User: How can a nanobody grip a site where charged side chains sit among small hydrophobic patches and glycine-rich loops? The target is a DUF2171 domain-containing protein from Gemmatimonadota.

Target sequence: MSHVFHPGHHALHGITVVLETHGAETFVGRFDSEDTEGVHMLDVGVHDGGAAVSKEEYIRRSAKFGIRADRKHLVVPKDAVARITPLGELGG

Starting nanobody: QVQLVESGGGLVQPGGRLRLSCAASGFTFSRAYMQWYRQSPGTERELVAAILSTGIPIDYGDSVKGRFTISRDNAKTTVYLEMNSLKPEDTATYYCSAINGGREYWGRGTQVTVSS

Co-folded model of the target and the binder:
Amino acid sequence: MSHVFHPGHHALHGITVVLETHGAETFVGRFDSEDTEGVHMLDVGVHDGGAAVSKEEYIRRSAKFGIRADRKHLVVPKDAVARITPLGELGG
Amino acid sequence: QVQLVESGGGLVQPGGRLRLSCAASGFTFSRAYMQWYRQSPGTERELVAAILSTGIPIDYGDSVKGRFTISRDNAKTTVYLEMNSLKPEDTATYYCSAINGGREYWGRGTQVTVSS
């Protein structure tokens, strides 16, 4: 059973989050805002389904060493978002 | 080993249509994050659109929203860019890009020229 955590925009603004999609992609970056187009993120790293490094290891490395951004700005439509979690809650 | 080959560019009048294709090989396409970029001389490369492995389009550039559509066919390992209502400012080299295995791969590009 999946868990969806979706605090209001105020609580996440400026916080680095892990955005898991329903597909193979996971995005790690700064939460900016959420509107009718979707979730806006800044300085986003992409973990793709072909990566040799697991999603869990990618998240751990991001928490420890920071994010190498692949995108300055990214908008993820709401129907693509499975879960959004602050990086600090996952990276240990 | 990874290859991205763009095609479908050309010369078109304003208001015209083009469909770009990007044939991909050398990786598991169905799990890859795919993108289109474009670049005009003297400018930085800009994102046009991206598409998730599930086929959900994301992140259309503001200047192309409503006119361009990104799609993919995983059986043919191909990404498409349907370009409608073309304008002279759409003139650029269009590049296919993939993020796979933590690396970003690029095609050689296809030229689109919209004559005014």

Advisor: It has to cover the nonpolar surfaces while finding partners for the polar groups it shields from water. All structures and binding effects here are computed estimates that experiments would have to confirm. Numbering is sequential along each chain, with no antibody scheme. Mutations are made in the nanobody, and each design is compared with the template, the best design so far.

User: What happens with Tyr33 to Ser and Asp59 to Gly?

Advisor: Tyr33, in CDR1, lies against target Glu25, Phe27 and Val46. Asp59, in CDR2, touches target Leu74 and hydrogen-bonds to the Val75 backbone. The pair is expected to make little difference, so the template stays. Ser33 keeps the Glu25 contact and gains a backbone hydrogen bond to target Asp48, while Gly59 only grazes Val75. New backbone bonding may offset the lost contacts.

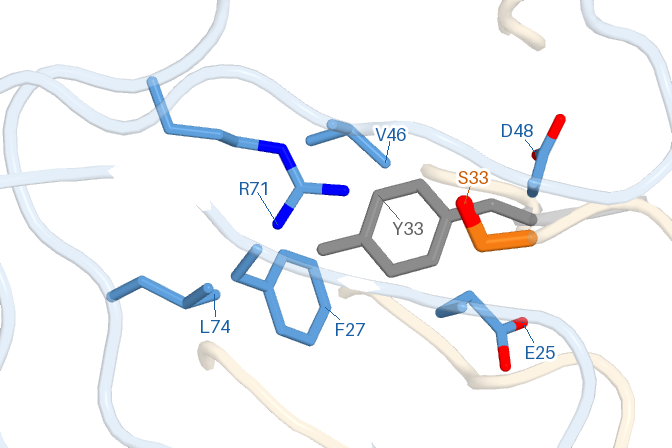
Tyr33 to Ser near target Glu25, Phe27, Val46 and Asp48, with the old side chain gray, the new one orange and target residues blue. Each close-up shows one of several predicted models, with close polar atoms joined by dashes; some don't hold up in repeat predictions, and the text doesn't count them.

User: And Ile99 to Val with Asn100 to Lys?

Advisor: In CDR3, Ile99 rests on target Val46, Asp48 and Asp70, and Asn100 brushes Asp48 and Gly50. No real change is expected, and neither mutation is kept. The shorter valine hardly reaches the target, and the lysine forms no salt bridge with Asp48. Close packing at 99 may be dispensable.

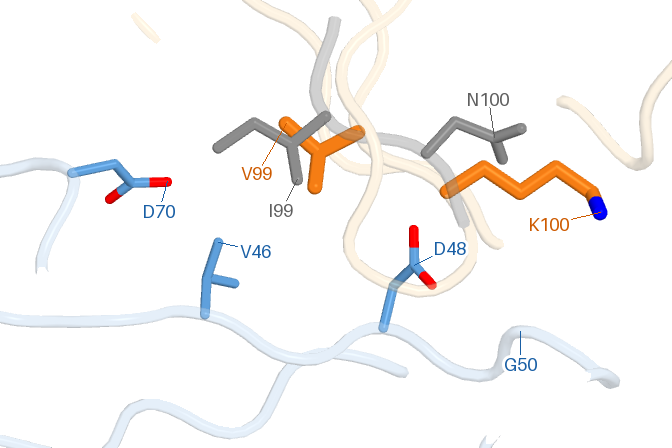
Ile99 to Val and Asn100 to Lys beside target Val46, Asp48, Gly50 and Asp70.

User: What about Gly101 to Glu alone?

Advisor: This CDR3 glycine bonds to target Asp48 through its backbone. Binding is expected to stay about level, leaving the template unchanged. Glu101 keeps that bond and meets target Gly50 and Ala51, but contacts elsewhere slip, including the backbone bond from binder Arg31 to target Gly49. Gains and losses may cancel.

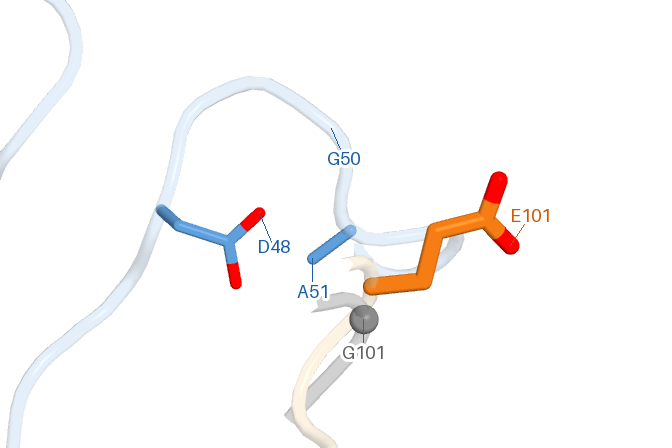
Gly101 to Glu with target Asp48, Gly50 and Ala51.

User: How does Ser53 to Thr with Pro57 to Ile fare?

Advisor: Both are in CDR2. Ser53 hydrogen-bonds to the backbone of target Ala24 and, through side chain and backbone, to Glu25. Pro57 skims target Pro77. This design is expected to hurt binding, and its placement is too uncertain to assign contacts. Threonine's extra methyl could crowd the hydrogen bonds, or losing proline could loosen the loop.

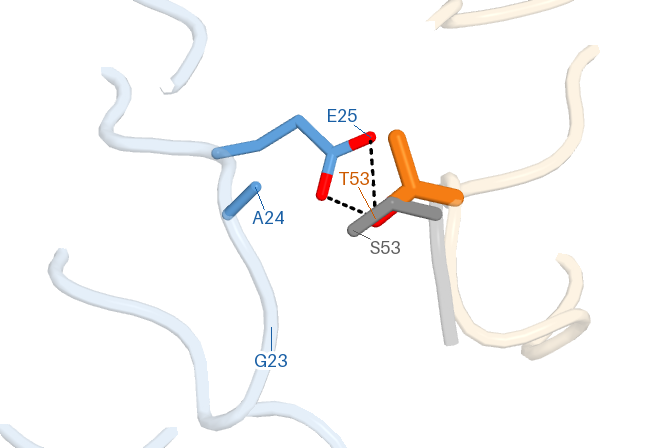
Ser53 to Thr beside target Gly23, Ala24 and Glu25.

User: Suppose Ser53 goes to Met and Asp59 to Tyr?

Advisor: The serine bonds to target Ala24 and Glu25, and the aspartate to the Val75 backbone. Replacing them is expected to hurt badly. No reliable binding geometry emerges, but methionine has no hydroxyl and tyrosine is much larger than aspartate, so both polar attachments could be disrupted.

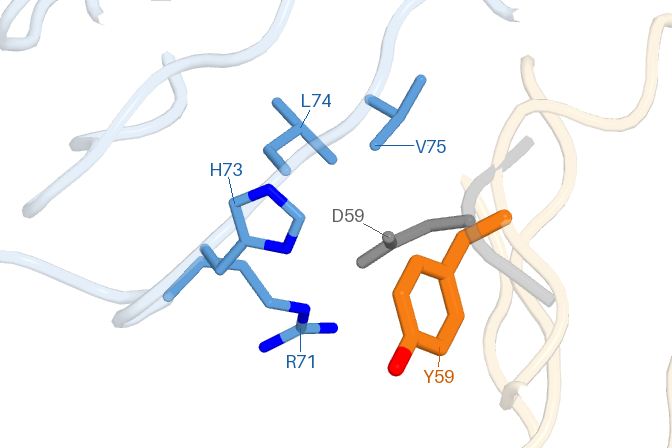
Asp59 to Tyr, laid onto the template's pose, near target Arg71, Leu74 and Val75.

User: What if Asp59 to Tyr comes with Ile58 to Leu?

Advisor: Ile58 sits against target Pro77, next to Asp59's contacts with Leu74 and Val75. The combination is expected to hurt, again without a trustworthy model of the complex. Since glycine at 59 is tolerated in the first design, tyrosine's bulk is a plausible cause, though the leucine may contribute.

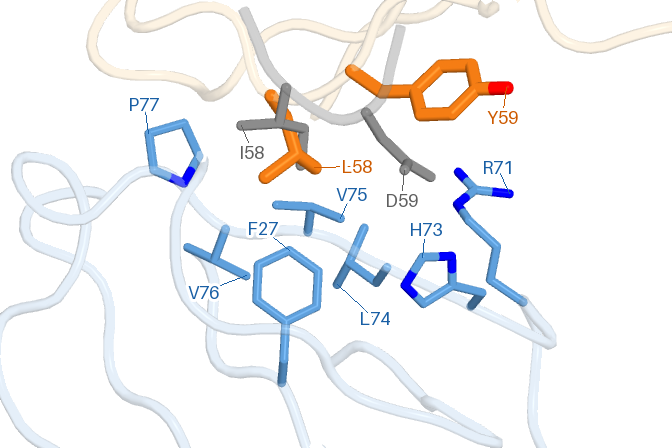
Ile58 to Leu and Asp59 to Tyr near target Leu74, Val75 and Pro77.

User: How about Ser53 to Phe and Pro57 to Glu?

Advisor: Ser53 holds target Ala24 and Glu25, while Pro57 only just reaches Pro77. These mutations are expected to hurt severely, and where the nanobody sits becomes unclear. A phenyl ring cannot reproduce serine's hydroxyl bonds, and the glutamate may also alter the loop's shape.

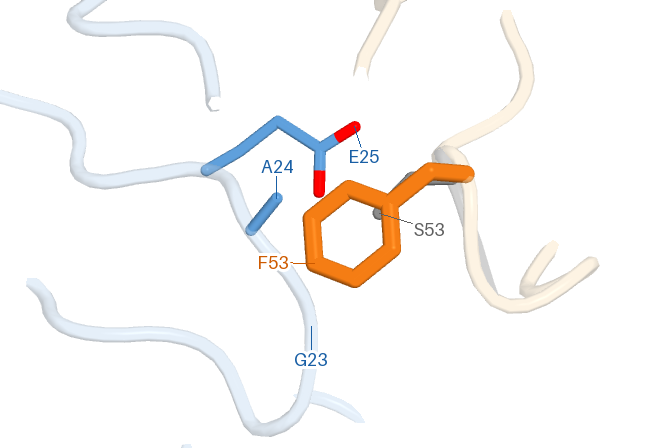
Ser53 to Phe, laid onto the template's pose, with target Gly23, Ala24 and Glu25.

User: What do Arg31 to Trp and Asn100 to Asp do?

Advisor: Arg31, in CDR1, lies along target Ala24 and Gly49 and hydrogen-bonds to the latter's backbone. Asn100 is close to target Asp48. The change is expected to hurt a great deal, with no dependable pose to inspect. The rigid indole may fit poorly, and the new carboxylate may repel Asp48. The template is still the starting design.

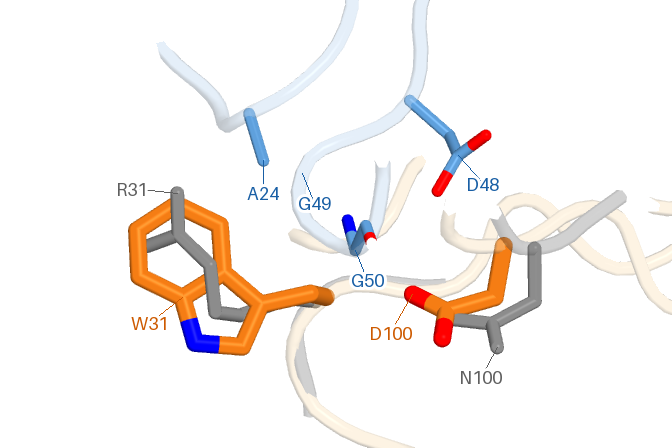
Arg31 to Trp and Asn100 to Asp, laid onto the template's pose, near target Ala24, Asp48 and Gly49.

User: And Tyr33 to Phe by itself?

Advisor: The tyrosine covers target Glu25, Phe27 and Val46. Removing its hydroxyl is expected to help, and this design becomes the template. Phe33 still meets Glu25 and Phe27, while CDR3 loses some contact with target Asp48, so the contacts alone do not explain the gain. Perhaps the ring suits this patch better without a hydroxyl that must shed water.

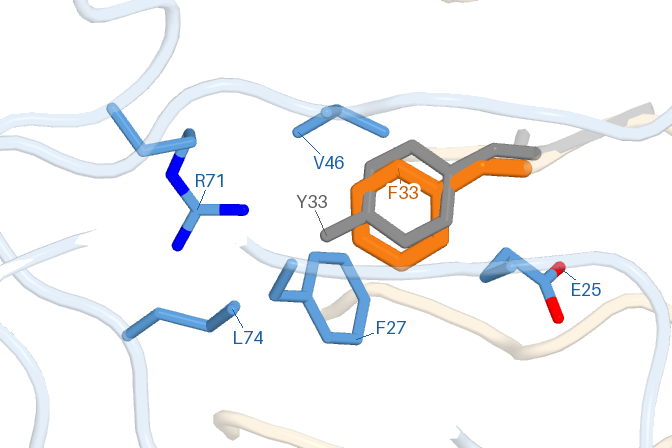
Tyr33 to Phe among target Glu25, Phe27 and Val46.

User: What comes of Asn100 to Gln and Gly101 to Ser?

Advisor: In this template, both residues hydrogen-bond to target Asp48 through their backbones. Together the mutations are expected to help, and both join Phe33 in the template. Gln100 lightly touches target Asp48, Gly50 and Ala51, and Ser101 bonds to the Ala52 backbone. Neutral polar groups may suit this loop's exposed backbone, though neither mutation can be credited separately.

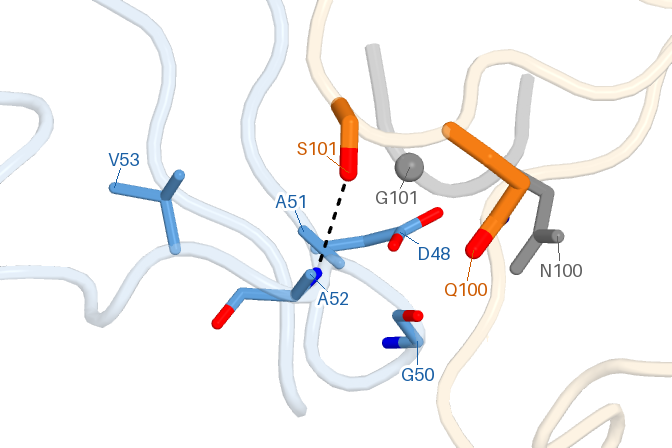
Asn100 to Gln and Gly101 to Ser along target Asp48, Gly50, Ala51 and Ala52.

User: How about Arg31 to Thr with Ile56 to Asn?

Advisor: Arg31 touches target Ala24 and pairs backbone to backbone with Gly49. Ile56, in CDR2, grazes target Pro77 and Ala80. The pair is expected to hurt and is dropped. Thr31 keeps the packing but loses the backbone bond, as does Phe33 with target Asp48, and Asn56 makes only faint contact. A looser hold by CDR1 may be responsible.

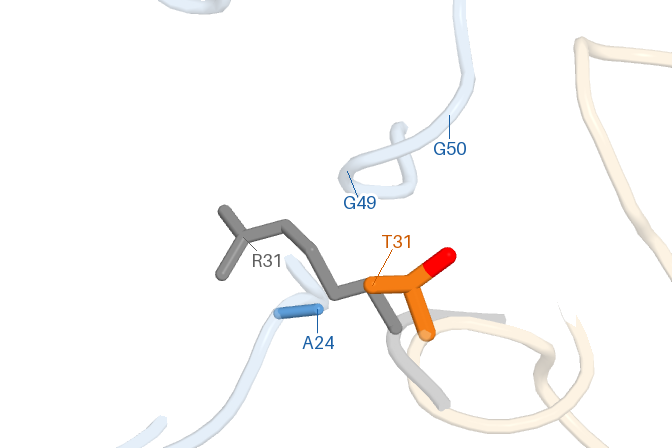
Arg31 to Thr beside target Ala24, Gly49 and Gly50.

User: What about Ser53 to Trp and Ser101 to Pro?

Advisor: Ser53 bonds to target Ala24 and Glu25, and Ser101 to the Ala52 backbone. Losing both is expected to hurt sharply, and the predicted arrangement is unreliable. Tryptophan may be too large for the serine's place, while proline has neither a hydroxyl nor a backbone NH to donate.

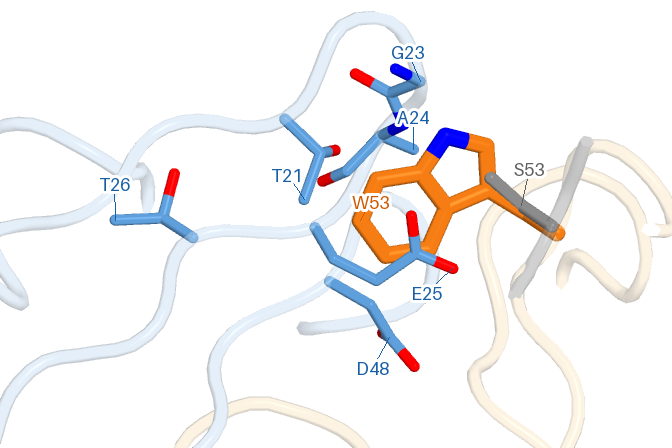
Ser53 to Trp, laid onto the template's pose, near target Gly23, Ala24 and Glu25.

User: And Arg31 to Lys with Ile58 to Thr?

Advisor: Arg31 contacts target Ala24 and Gly49, and Ile58 leans on Pro77. This design is expected to help, so both mutations enter the template. Lys31 preserves the packing and the backbone bond to Gly49, Thr58 still meets Pro77, and binder Ile56 settles against that proline too. The closer fit there might matter, but such similar contacts leave the cause uncertain.

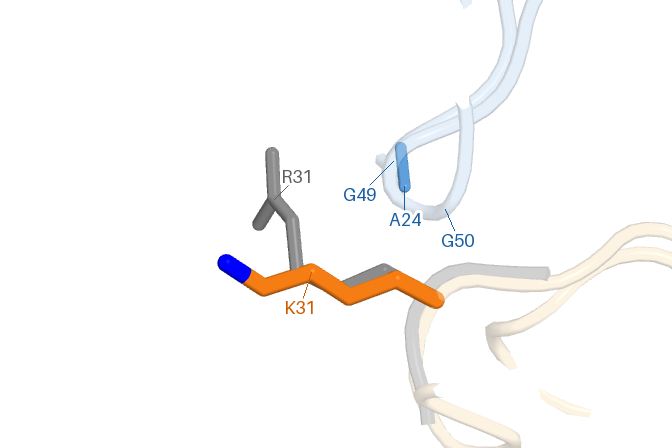
Arg31 to Lys with target Ala24, Gly49 and Gly50.

User: What happens with Ser53 to Ala and Thr58 to Pro?

Advisor: Ser53 retains its bonds to target Ala24 and Glu25, and Thr58 rests on Pro77. The mutations are expected to hurt greatly, and the nanobody cannot be placed with confidence. Alanine adds no bulk, which points toward the missing hydroxyl, although proline could also distort the binder's backbone.

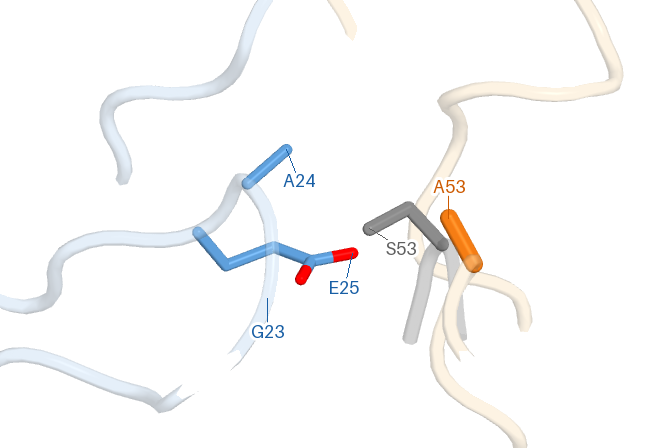
Ser53 to Ala beside target Gly23, Ala24 and Glu25.

User: How do Ile56 to Arg and Thr58 to Ile compare?

Advisor: Both template residues touch target Pro77. The expected effect is roughly neutral, and the template stands. The replacements keep that contact, and Arg56 adds a salt bridge to target Asp79. Water may compete well for those charges, or restoring isoleucine may cancel a gain.

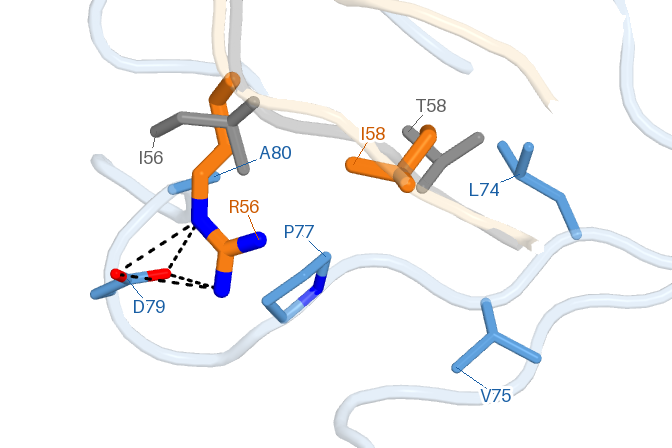
Ile56 to Arg and Thr58 to Ile near target Pro77, Asp79 and Ala80.

User: What about Asp59 to Val with Ser101 to Ala?

Advisor: Here Asp59 forms a salt bridge with target Arg71, touches Val75 and bonds to its backbone. Ser101 brushes target Ala51 and Ala52. This pair is expected to hurt considerably. Val59 scarcely reaches Val75, and binder Lys31 and Phe33 lose their backbone bonds, although Ala101 gains one to target Asp48. Given the earlier tolerance of glycine, a nonpolar branch beside polar groups may matter as well as the lost charge.

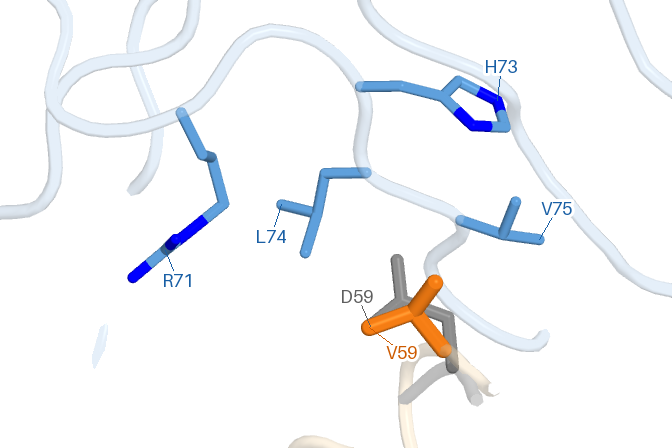
Asp59 to Val near target Arg71, Leu74 and Val75.

User: And Phe33 to Gly with Ile99 to Pro?

Advisor: Phe33 covers target Glu25, Phe27 and Val46, with a backbone bond to Asp48. Ile99 adjoins target Val46 and Asp70. Changing both is expected to hurt heavily. Gly33 makes just a backbone bond to Glu25, and Pro99 only skims Asp48. Earlier designs tolerate shrinking either residue, so stripping both, or disturbing their backbones, may be the problem.

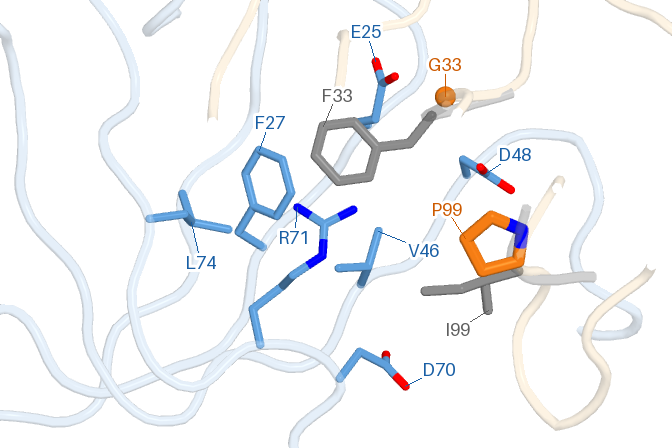
Phe33 to Gly and Ile99 to Pro with target Glu25, Phe27, Val46 and Asp48.

User: What do Ser53 to Phe and Thr54 to Val do?

Advisor: Ser53 bonds to target Ala24 and Glu25, and its neighbour Thr54 grazes Gly23. The design is expected to hurt a lot. Phe53 lies across Gly23, Ala24 and Glu25 and keeps the backbone bond to Glu25, but the hydroxyl's bonds vanish. Val54 remains peripheral. Added packing apparently cannot replace that polar fit.

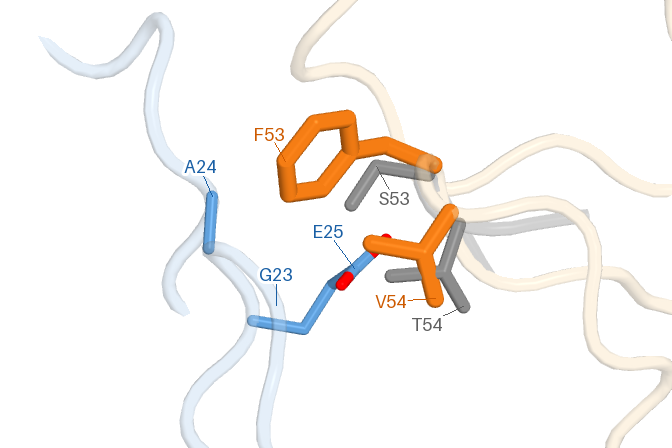
Ser53 to Phe and Thr54 to Val beside target Gly23, Ala24 and Glu25.

User: Which design comes out best?

Advisor: It is the template carrying Arg31 to Lys, Tyr33 to Phe, Ile58 to Thr, Asn100 to Gln and Gly101 to Ser. It is predicted to bind far better than the start, with a confidently modelled interface.

Final nanobody: QVQLVESGGGLVQPGGRLRLSCAASGFTFSKAFMQWYRQSPGTERELVAAILSTGIPTDYGDSVKGRFTISRDNAKTTVYLEMNSLKPEDTATYYCSAIQSGREYWGRGTQVTVSS

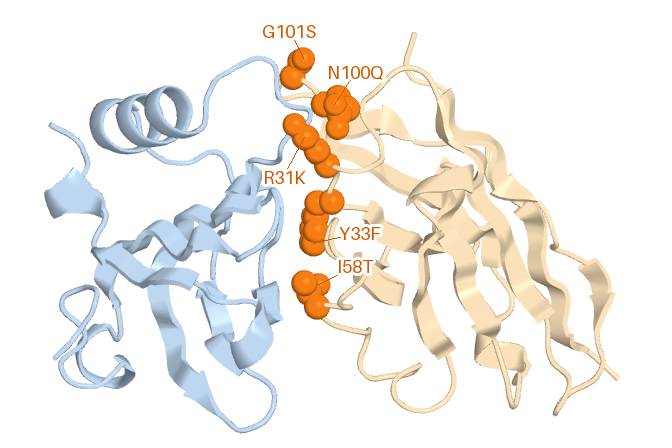
The final complex, with the target pale blue, the nanobody pale orange and side chains that differ from the start as orange spheres.

User: What does this target want from a binder?

Advisor: The predictions favor serine at binder position 53, bonded to target Ala24 and Glu25. Every design replacing it fares worse, though each carries a second mutation. They favor phenylalanine at 33, which joins binder Leu52 against target Glu25 and Phe27, and aspartate at 59, facing target Arg71 and Val75. Binder Gln35 also bonds to Arg71, and Lys65 pairs with target Glu37, but neither is varied.

Around this core, the favored design has a long, flexible lysine at 31 with its backbone bonded to target Gly49, isoleucine at 56 and threonine at 58 against Pro77, isoleucine at 99 over Val46, and neutral polar residues at 100 and 101. The predictions argue against replacing Ser53, putting tyrosine or valine at 59, introducing prolines along the interface, or stripping 33 and 99 together. An extra contact or salt bridge does not by itself promise better predicted binding.